# Reading the interface of a minibinder against a 3-keto-5-aminohexanoate cleavage enzyme

Target sequence: MKESIMTAPCIITVAITGSLPTKADNPAVPITIAEQVESTQEAFEAGATLAHCHVRKDDGTPTSDPERFARLMEGLRKHCPGMIVQLSTGGRSGAGRERGGMLPLKPDMASLATGSVNFPTRVYDNSPDLVGWLAEDMLTYDAKPEVEAFDLSMIFKAVEMASADQIRGPLHVQFVMGVKNAMPVDRSTFEFYVSTLKRLAPDATWTGAGIGKDQITLNHWSLELGGHCRTGLEDNVRLDRRTLAPSNAALVQRVVDLCEQYDRRPASVAEARSLLSLPAAA

Starting binder: MTELERRFVRQLARLKRRRARENGVDPSPYTDESMEEMYENADDEQLMELYMFYADDIDDDFWF

Backbone model:
């Protein structure tokens, strides 16, 4: 029997840095490894239990350098004990092995897009071969995927892959809303995503994700419908139109404050790991 | 780049310089040329962020 929408815990993901936001957009965006660790620790203390991570070169530009990921993971394991560490495998189409090059570090989770998206000027290419290769590497290194679903077909694909043991179950899906030429931030569409996943994979967990002004909207909808939340400076640098978010922790606190409205509460580390079928913290 | 894309990127450069000044950050890296180079070399995740994260601050003509 399902109790998830009453007093159920909510896993709060903090997406700390991303690949494009800079200190020009908001001085609180953490760029260096030290800044990322400090910002994540503050977010962890506020109630986040999952960190979605990108790394940057010293000049602030994005990188997929496994050594920088290793340094970030080391800092997070020391200062955020038990926090789930998710490394991004998002990167350039055609990067091949570089997109998964951090997986030998054995993060708790990694992102996996299960289909391609027609951006306005080019295709975000997640070909069947690439999806399969990354999924296979995630099994090899025991990283649980967070499936990034930009459209309904990608939910069906994820279910098929889990059913075929191509990704580690139970399934966890992030509904990414608002991407141009994919699915808009629309309540009826969101409800259909949730109901479809529950019908196809009743044991699956899920997170709703929105960008910019839509971040808080998706936090409300996710809490209301029994899902989990994503926040952080990667996706949104503002508290509102006039106010920059002062930190990742402030964005996390906003989600924590919303939980009570929906009879939810922030998940503890133990709860988050159990819900995602991850090993208990060492 | 198309002329429409060039206009979009130059609007983005102006936005980044304005934000840098407002936030006490050096605006000099965000030239039209440097932002055009970033756009041409952007990976798919950066383009996703551009289309989603900055869309409300940039002229809608680019999108259609």

The target was a 3-keto-5-aminohexanoate cleavage enzyme from Alphaproteobacteria. The 64-residue binder placed helix 3 in a pocket with target Glu148 and Glu234 inside and the loops carrying target Leu20, Arg92 and Phe119 around it. Binder helix 1 lay against target residues 22 to 27.

All the structures and binding outcomes here came from computation, and none was measured. Each variant was built on the best design so far, called the parent, and compared with it.

## Helix 3 and the surrounding loops

The first variant was Q46E/Y51F. Binder Gln46 rested against target Pro62, while Tyr51 lay on target Phe119 and Pro120 and hydrogen-bonded to Thr121. Predicted affinity decreased. Glu46 gained a salt bridge to target Arg92, but Phe51, lacking a hydroxyl, kept only its packing. The new charge pair may not have repaid the cost of pulling a carboxylate away from water.

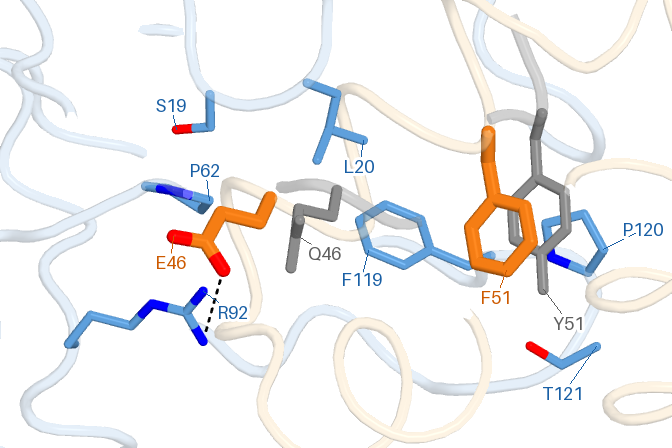
Q46E/Y51F near target Pro62, Arg92 and Thr121, with old side chains gray, new ones orange and target residues blue. Here and below, any dashes link polar atoms that lie close in one sampled model; the discussion ignores those that don't recur across predictions.

D43T/E45K changed binder Asp43, a loop residue against target Gly91 and Arg92, and Glu45, which hydrogen-bonded to target His54 and sat near Glu234. This variant came out behind in the prediction. Thr43 kept the same neighbours and Lys45 paired with target Glu148, but hydrogen bonds disappeared from binder Ala42 to target Arg122 and from binder Glu49 to target Ser19 and Leu20. Either mutation could have been responsible.

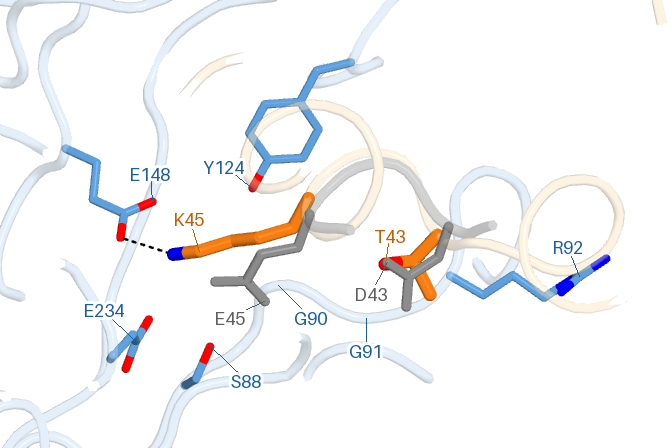
D43T/E45K with target Gly91, Arg92, Glu148 and Glu234.

In K16R/F53Y, the binder gave up Lys16, which bonded to target Thr22 and Asp25, and Phe53, which nestled against target Ile211 and residues 235 to 237. The modelled interaction got weaker. The binder could not be placed reliably, so no contacts explain the result.

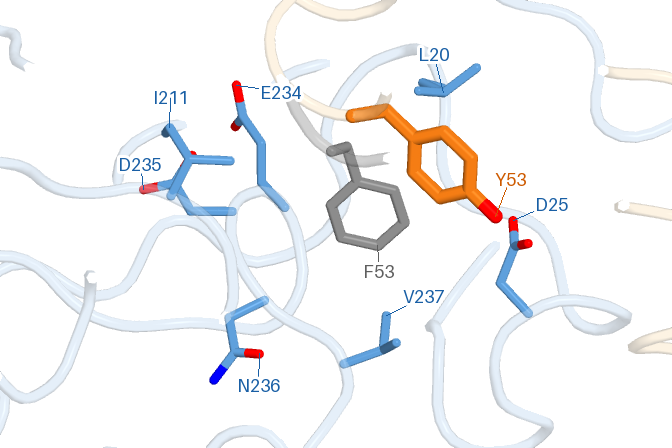
F53Y beside target Ile211, Asp235, Asn236 and Val237.

N41A/Y54W altered binder Asn41, which grazed target Arg92, and Tyr54, which touched target Leu20 and hydrogen-bonded to Asp25. It was inferior by the score, and its position on the target was uncertain. Tryptophan may have been unable to reproduce the tyrosine's hydrogen bond in the same space.

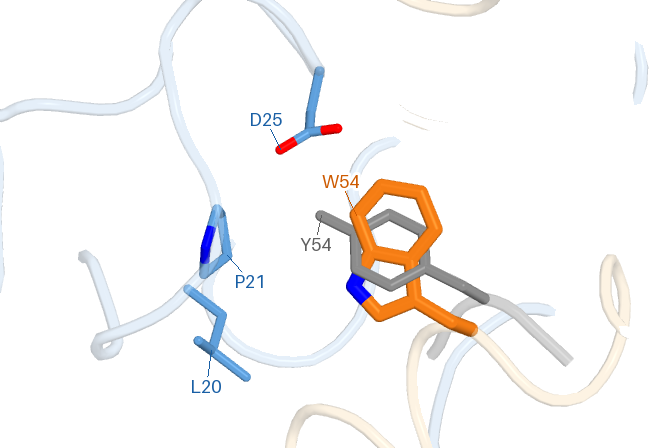
Y54W with target Leu20, Pro21 and Asp25.

A20P/Y51F combined a mutation at binder Ala20, in marginal contact with target Ala24, with removal of the Tyr51 hydroxyl that bonded to target Thr121. Predicted affinity fell sharply, and no dependable arrangement emerged. Proline lacks the amide hydrogen that a helix relies on, so distortion of helix 1 is a plausible cause.

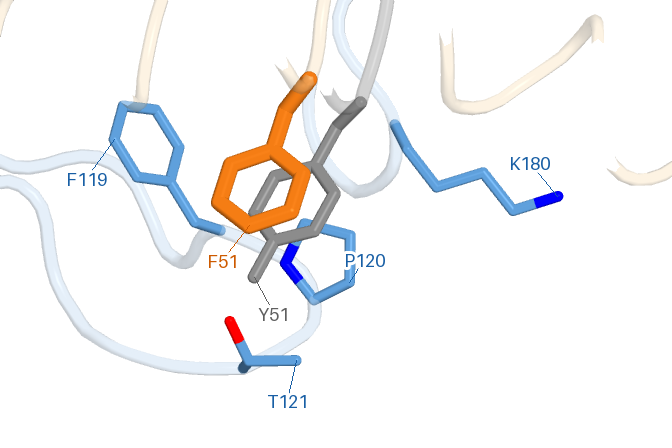
Y51F with target Phe119, Pro120 and Thr121.

D43S/F53L shrank two binder side chains, Asp43 by target Gly91 and Arg92, and Phe53 by target Ile211. The prediction was essentially unchanged, and the parent was kept. Ser43 only brushed target Gly90, whereas Leu53 fitted against target Pro21, Ile211 and Asp235. Both mutations may have been neutral, or a loss and a gain may have cancelled.

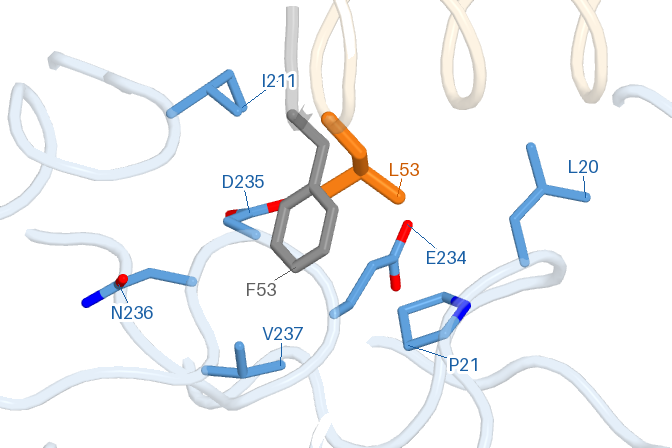
F53L among target Pro21, Ile211 and Asp235.

A20F/Y51W enlarged binder Ala20, at the edge of target Ala24, and Tyr51, on target residues 119 to 121. The variant came out far behind in the prediction. Crowding at either site is conceivable, but there was no trustworthy placement to check.

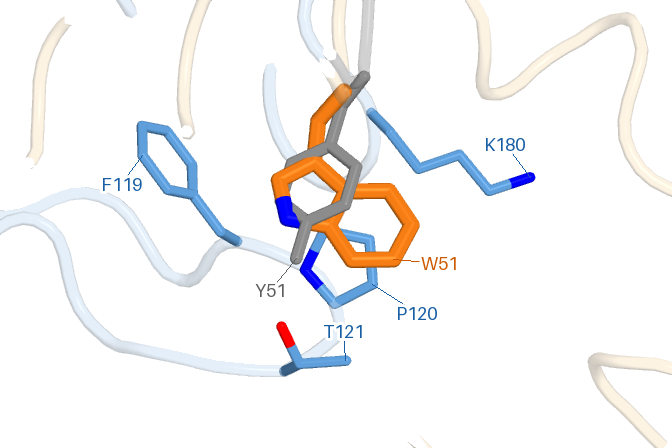
Y51W next to target Phe119, Pro120, Thr121 and Lys180.

## The pocket and the turn into helix 3

E45K/L47V reversed the charge of binder Glu45, near target His54 and Glu234, and shortened Leu47, which leaned on target Phe119 and Arg122. Predicted affinity increased greatly, and this became the parent. Lys45 formed a salt bridge with target Glu148, hydrogen-bonded to Ser88 and lay along Tyr124, while Val47 kept the leucine's partners.

A positive side chain probably suits this acidic pocket. However, the same lysine had come out behind alongside D43T, so either Thr43 masked its benefit or Val47 supplied much of the gain. Neither E45K nor L47V was tested alone.

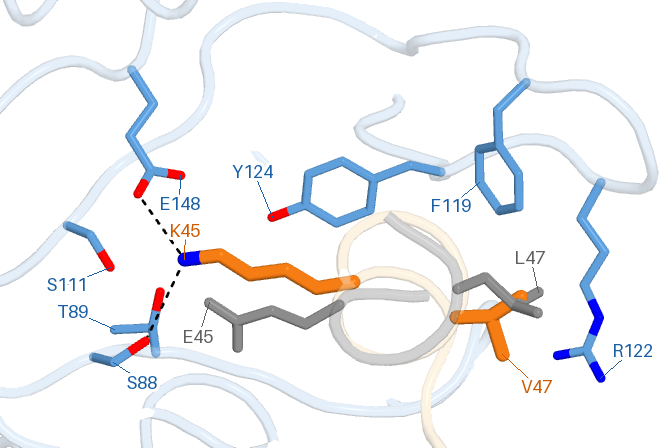
E45K/L47V with target Ser88, Phe119, Arg122, Tyr124 and Glu148.

On this new parent, E40D/D43L changed binder Glu40, whose backbone bonded to target Arg92, and Asp43, which now bonded to the backbone of target Gly91. The modelled interaction got much weaker. Asp40 made no lasting contact, and Leu43 packed without the hydrogen bond. Aspartate often caps the start of a helix, so replacing Asp43 may also have loosened helix 3.

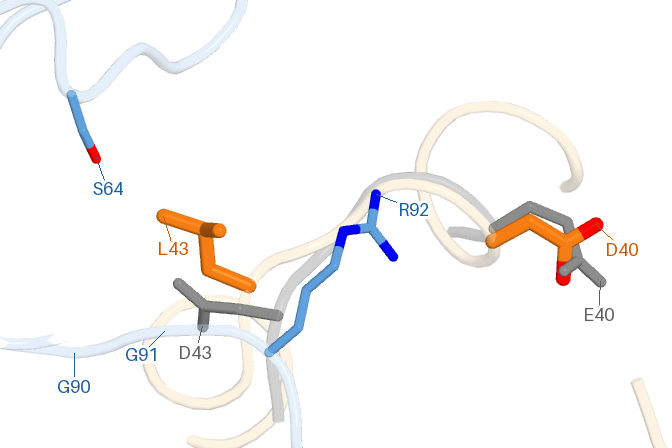
E40D/D43L near target Gly90, Gly91 and Arg92.

## The rim and the flanks of helix 3

R19W/Y39D replaced binder Arg19, salt-bridged to target Asp25, and Tyr39, hydrogen-bonded to target Thr121. It was far inferior by the score and had no well-defined binding position. Tryptophan cannot form that charge pair and aspartate has much less reach than tyrosine, so both links may have been lost.

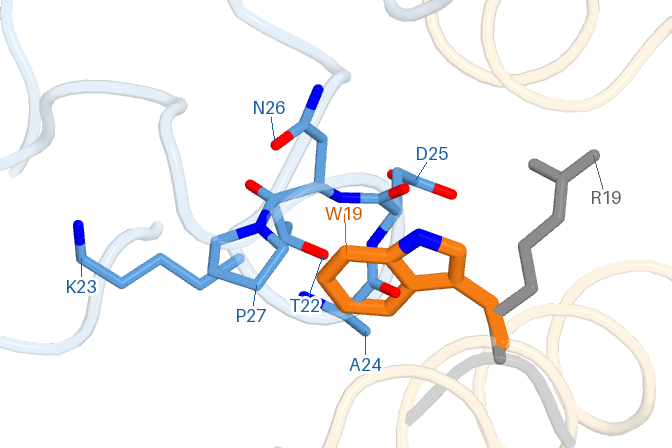
R19W, laid onto the parent's pose, with target Thr22 through Pro27.

Y51H/D56A involved binder Tyr51, on target Phe119 and Thr121, and Asp56, paired with target Lys213. Predicted affinity decreased steeply. His51 retained the packing and the bond to Thr121, but Ala56 lost touch with the target, and binder Asp44 lost its salt bridge to target Arg122. The missing charge pairs seem a likelier explanation than the histidine's own contacts.

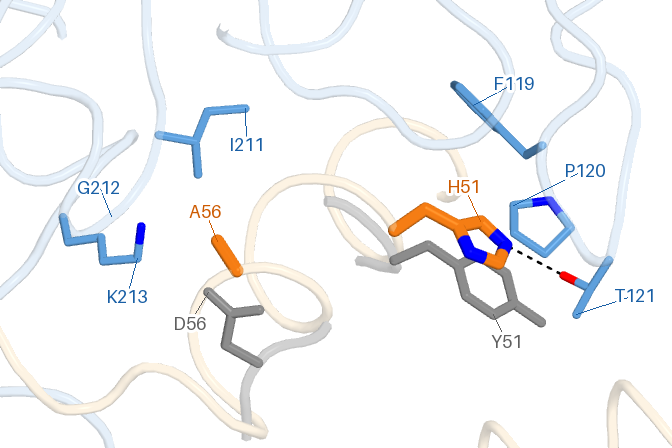
Y51H/D56A with target Phe119, Thr121 and Lys213.

D44E/Q46F lengthened binder Asp44, which bonded to target Ser93 and Arg122, and put a ring in place of Gln46, beside target Ser19 and Pro62. The prediction put it far behind the parent. Glu44 still reached Ser93 but no longer paired with Arg122. Phe46 added contact with target Leu20, whose backbone lost its hydrogen bonds to binder Lys16 and Tyr54. The extra bulk may have shifted these polar groups out of alignment.

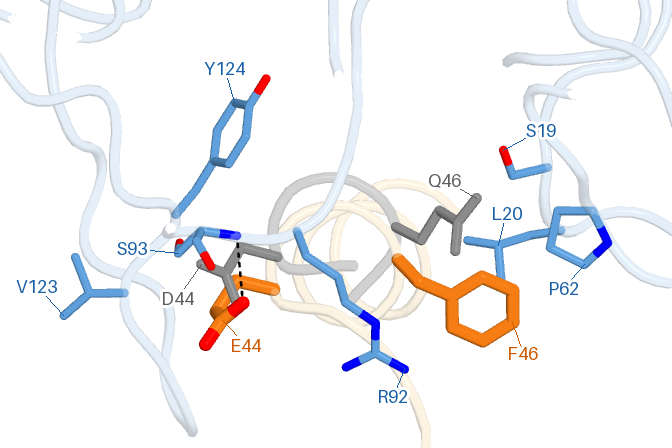
D44E/Q46F with target Leu20, Pro62, Ser93 and Tyr124.

N41Q/L50V exchanged binder Asn41, whose backbone bonded to target Arg92, and Leu50, which sat on target Leu20. The modelled interaction weakened greatly. Gln41 scarcely reached Arg92, and although Val50 still met Leu20, binder Tyr54 lost its bond to that residue's backbone. New backbone hydrogen bonds appeared elsewhere, so the contacts do not readily explain so large a drop.

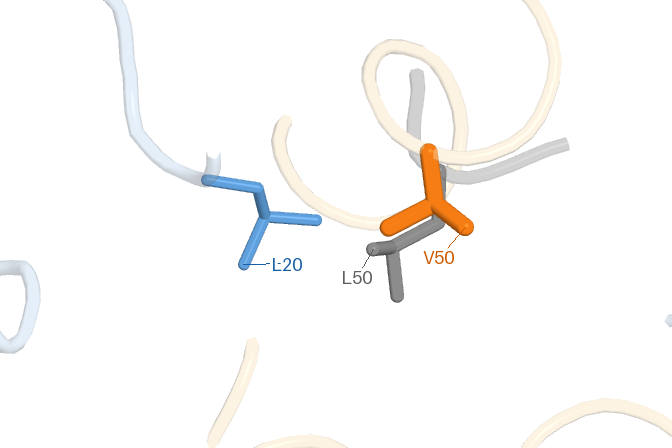
L50V against target Leu20.

M48D/L50D put carboxylates at binder Met48, nestled among target Phe119, Tyr124 and Phe150, and at Leu50, against target Leu20. The variant was far inferior by the score, with no reliable bound structure. Burying charges against these largely nonpolar surfaces would probably cost hydration and return little.

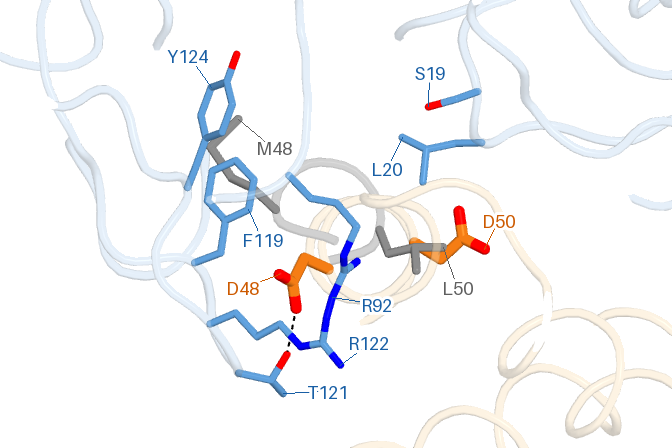
M48D/L50D with target Leu20, Phe119 and Tyr124.

## Around target Thr121, Ile211 and Thr22

L4E/F53L changed binder Leu4, which touched target Thr121, and Phe53, now against target Pro21 and Asp235. It came out ahead in the prediction and became the parent. Glu4 had no persistent target contact, while Leu53 kept the ring's neighbours and added target Leu20 and Ile211. Binder Tyr51 lost its hydrogen bond to target Thr121, suggesting that bond was dispensable here. Leucine may fit this recess better, but F53L had made no difference alongside D43S, and L4E may have contributed.

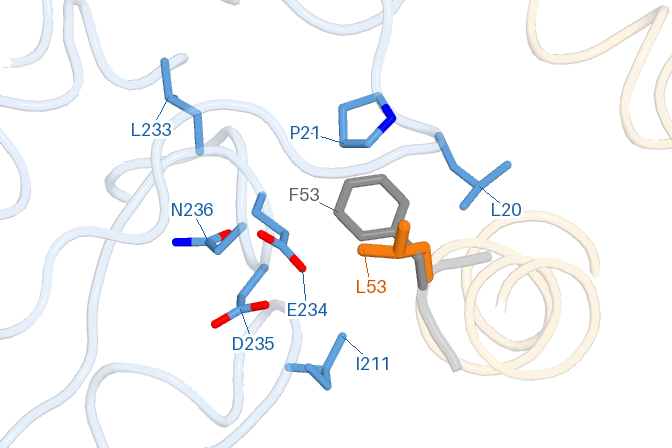
F53L with target Leu20, Pro21, Ile211 and Asp235.

D44S/Y51F trimmed binder Asp44, linked to target Ser93 and Arg122, and Tyr51, which now simply rested on target Thr121. Predicted affinity dropped a long way. Ser44 bonded only to the backbone of target Val123, Phe51 hardly met Thr121, and binder Asn41 and Asp43 lost their bonds to target Arg92 and Gly91. As with D44E, this suggests that aspartate had the length and charge to bridge two target loops.

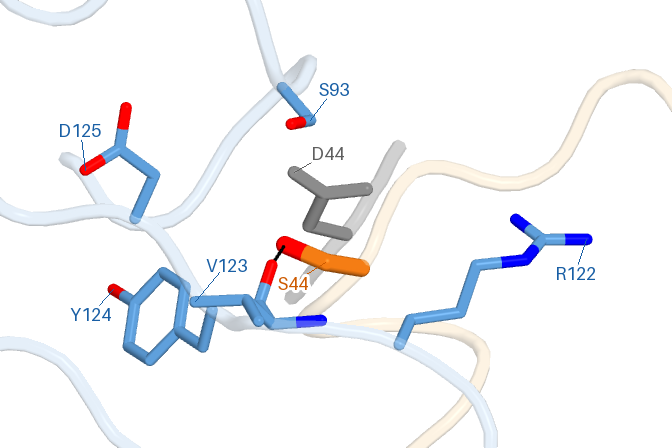
D44S near target Ser93, Arg122, Val123 and Tyr124.

Y30W/N41Y enlarged binder Tyr30, which hydrogen-bonded to target Thr22 and touched Ala24, and Asn41, with its backbone bond to target Arg92. The modelled interaction became much weaker. Trp30 kept the packing but lost the hydrogen bond, while Tyr41 preserved the backbone link. The missing hydroxyl at position 30 may have mattered, though it hardly accounts for the whole decrease.

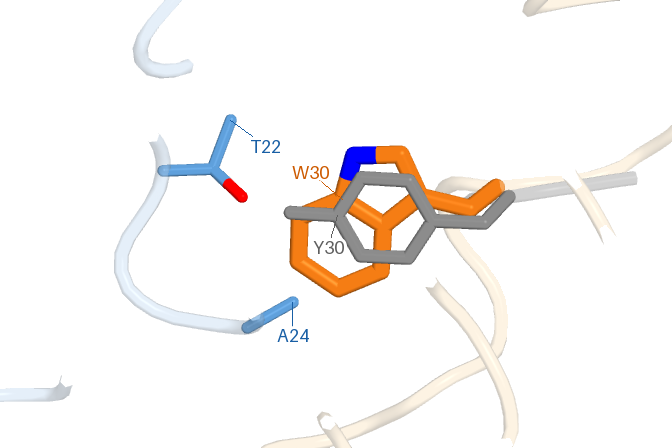
Y30W beside target Thr22 and Ala24.

## What the site wants from a binder

The best design carried L4E/E45K/L47V/F53L. It was far superior to the start by the score, and its interface was predicted with confidence.

Final binder: MTEEERRFVRQLARLKRRRARENGVDPSPYTDESMEEMYENADDKQVMELYMLYADDIDDDFWF

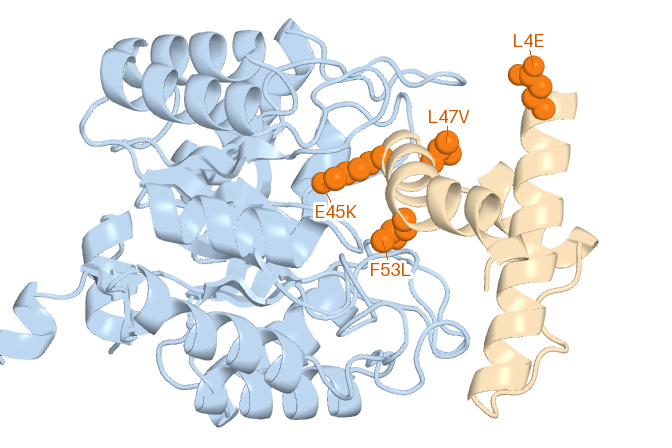
The final complex, with the target pale blue, the binder pale orange and side chains that differ from the start as orange spheres.

The predictions favored a helix 3 with polar anchors at its start and nonpolar side chains further along. Binder Asp43 bonded to target Gly91, Asp44 bridged target Ser93 and Arg122, and Lys45, introduced together with Val47, paired with target Glu148. Binder Met48 met the target's aromatic cluster, while binder Leu50, Met52 and Leu53 covered target Leu20, Val179 and Ile211. At the rim, the favored designs kept binder Lys16, Arg19, Tyr30 and Tyr54, offering positive charges and hydroxyls to target Thr22 and Asp25.

Because the mutations came in pairs, lessons about single positions remain inferences. The predictions argued against acids at binder positions 48 and 50, proline within helix 1, larger rings at the rim, and replacing Asp44, Tyr51 or Asp56. They favored complementing the pocket's negative charge and using compact nonpolar side chains on its walls, while preserving the main polar links to the surrounding loops.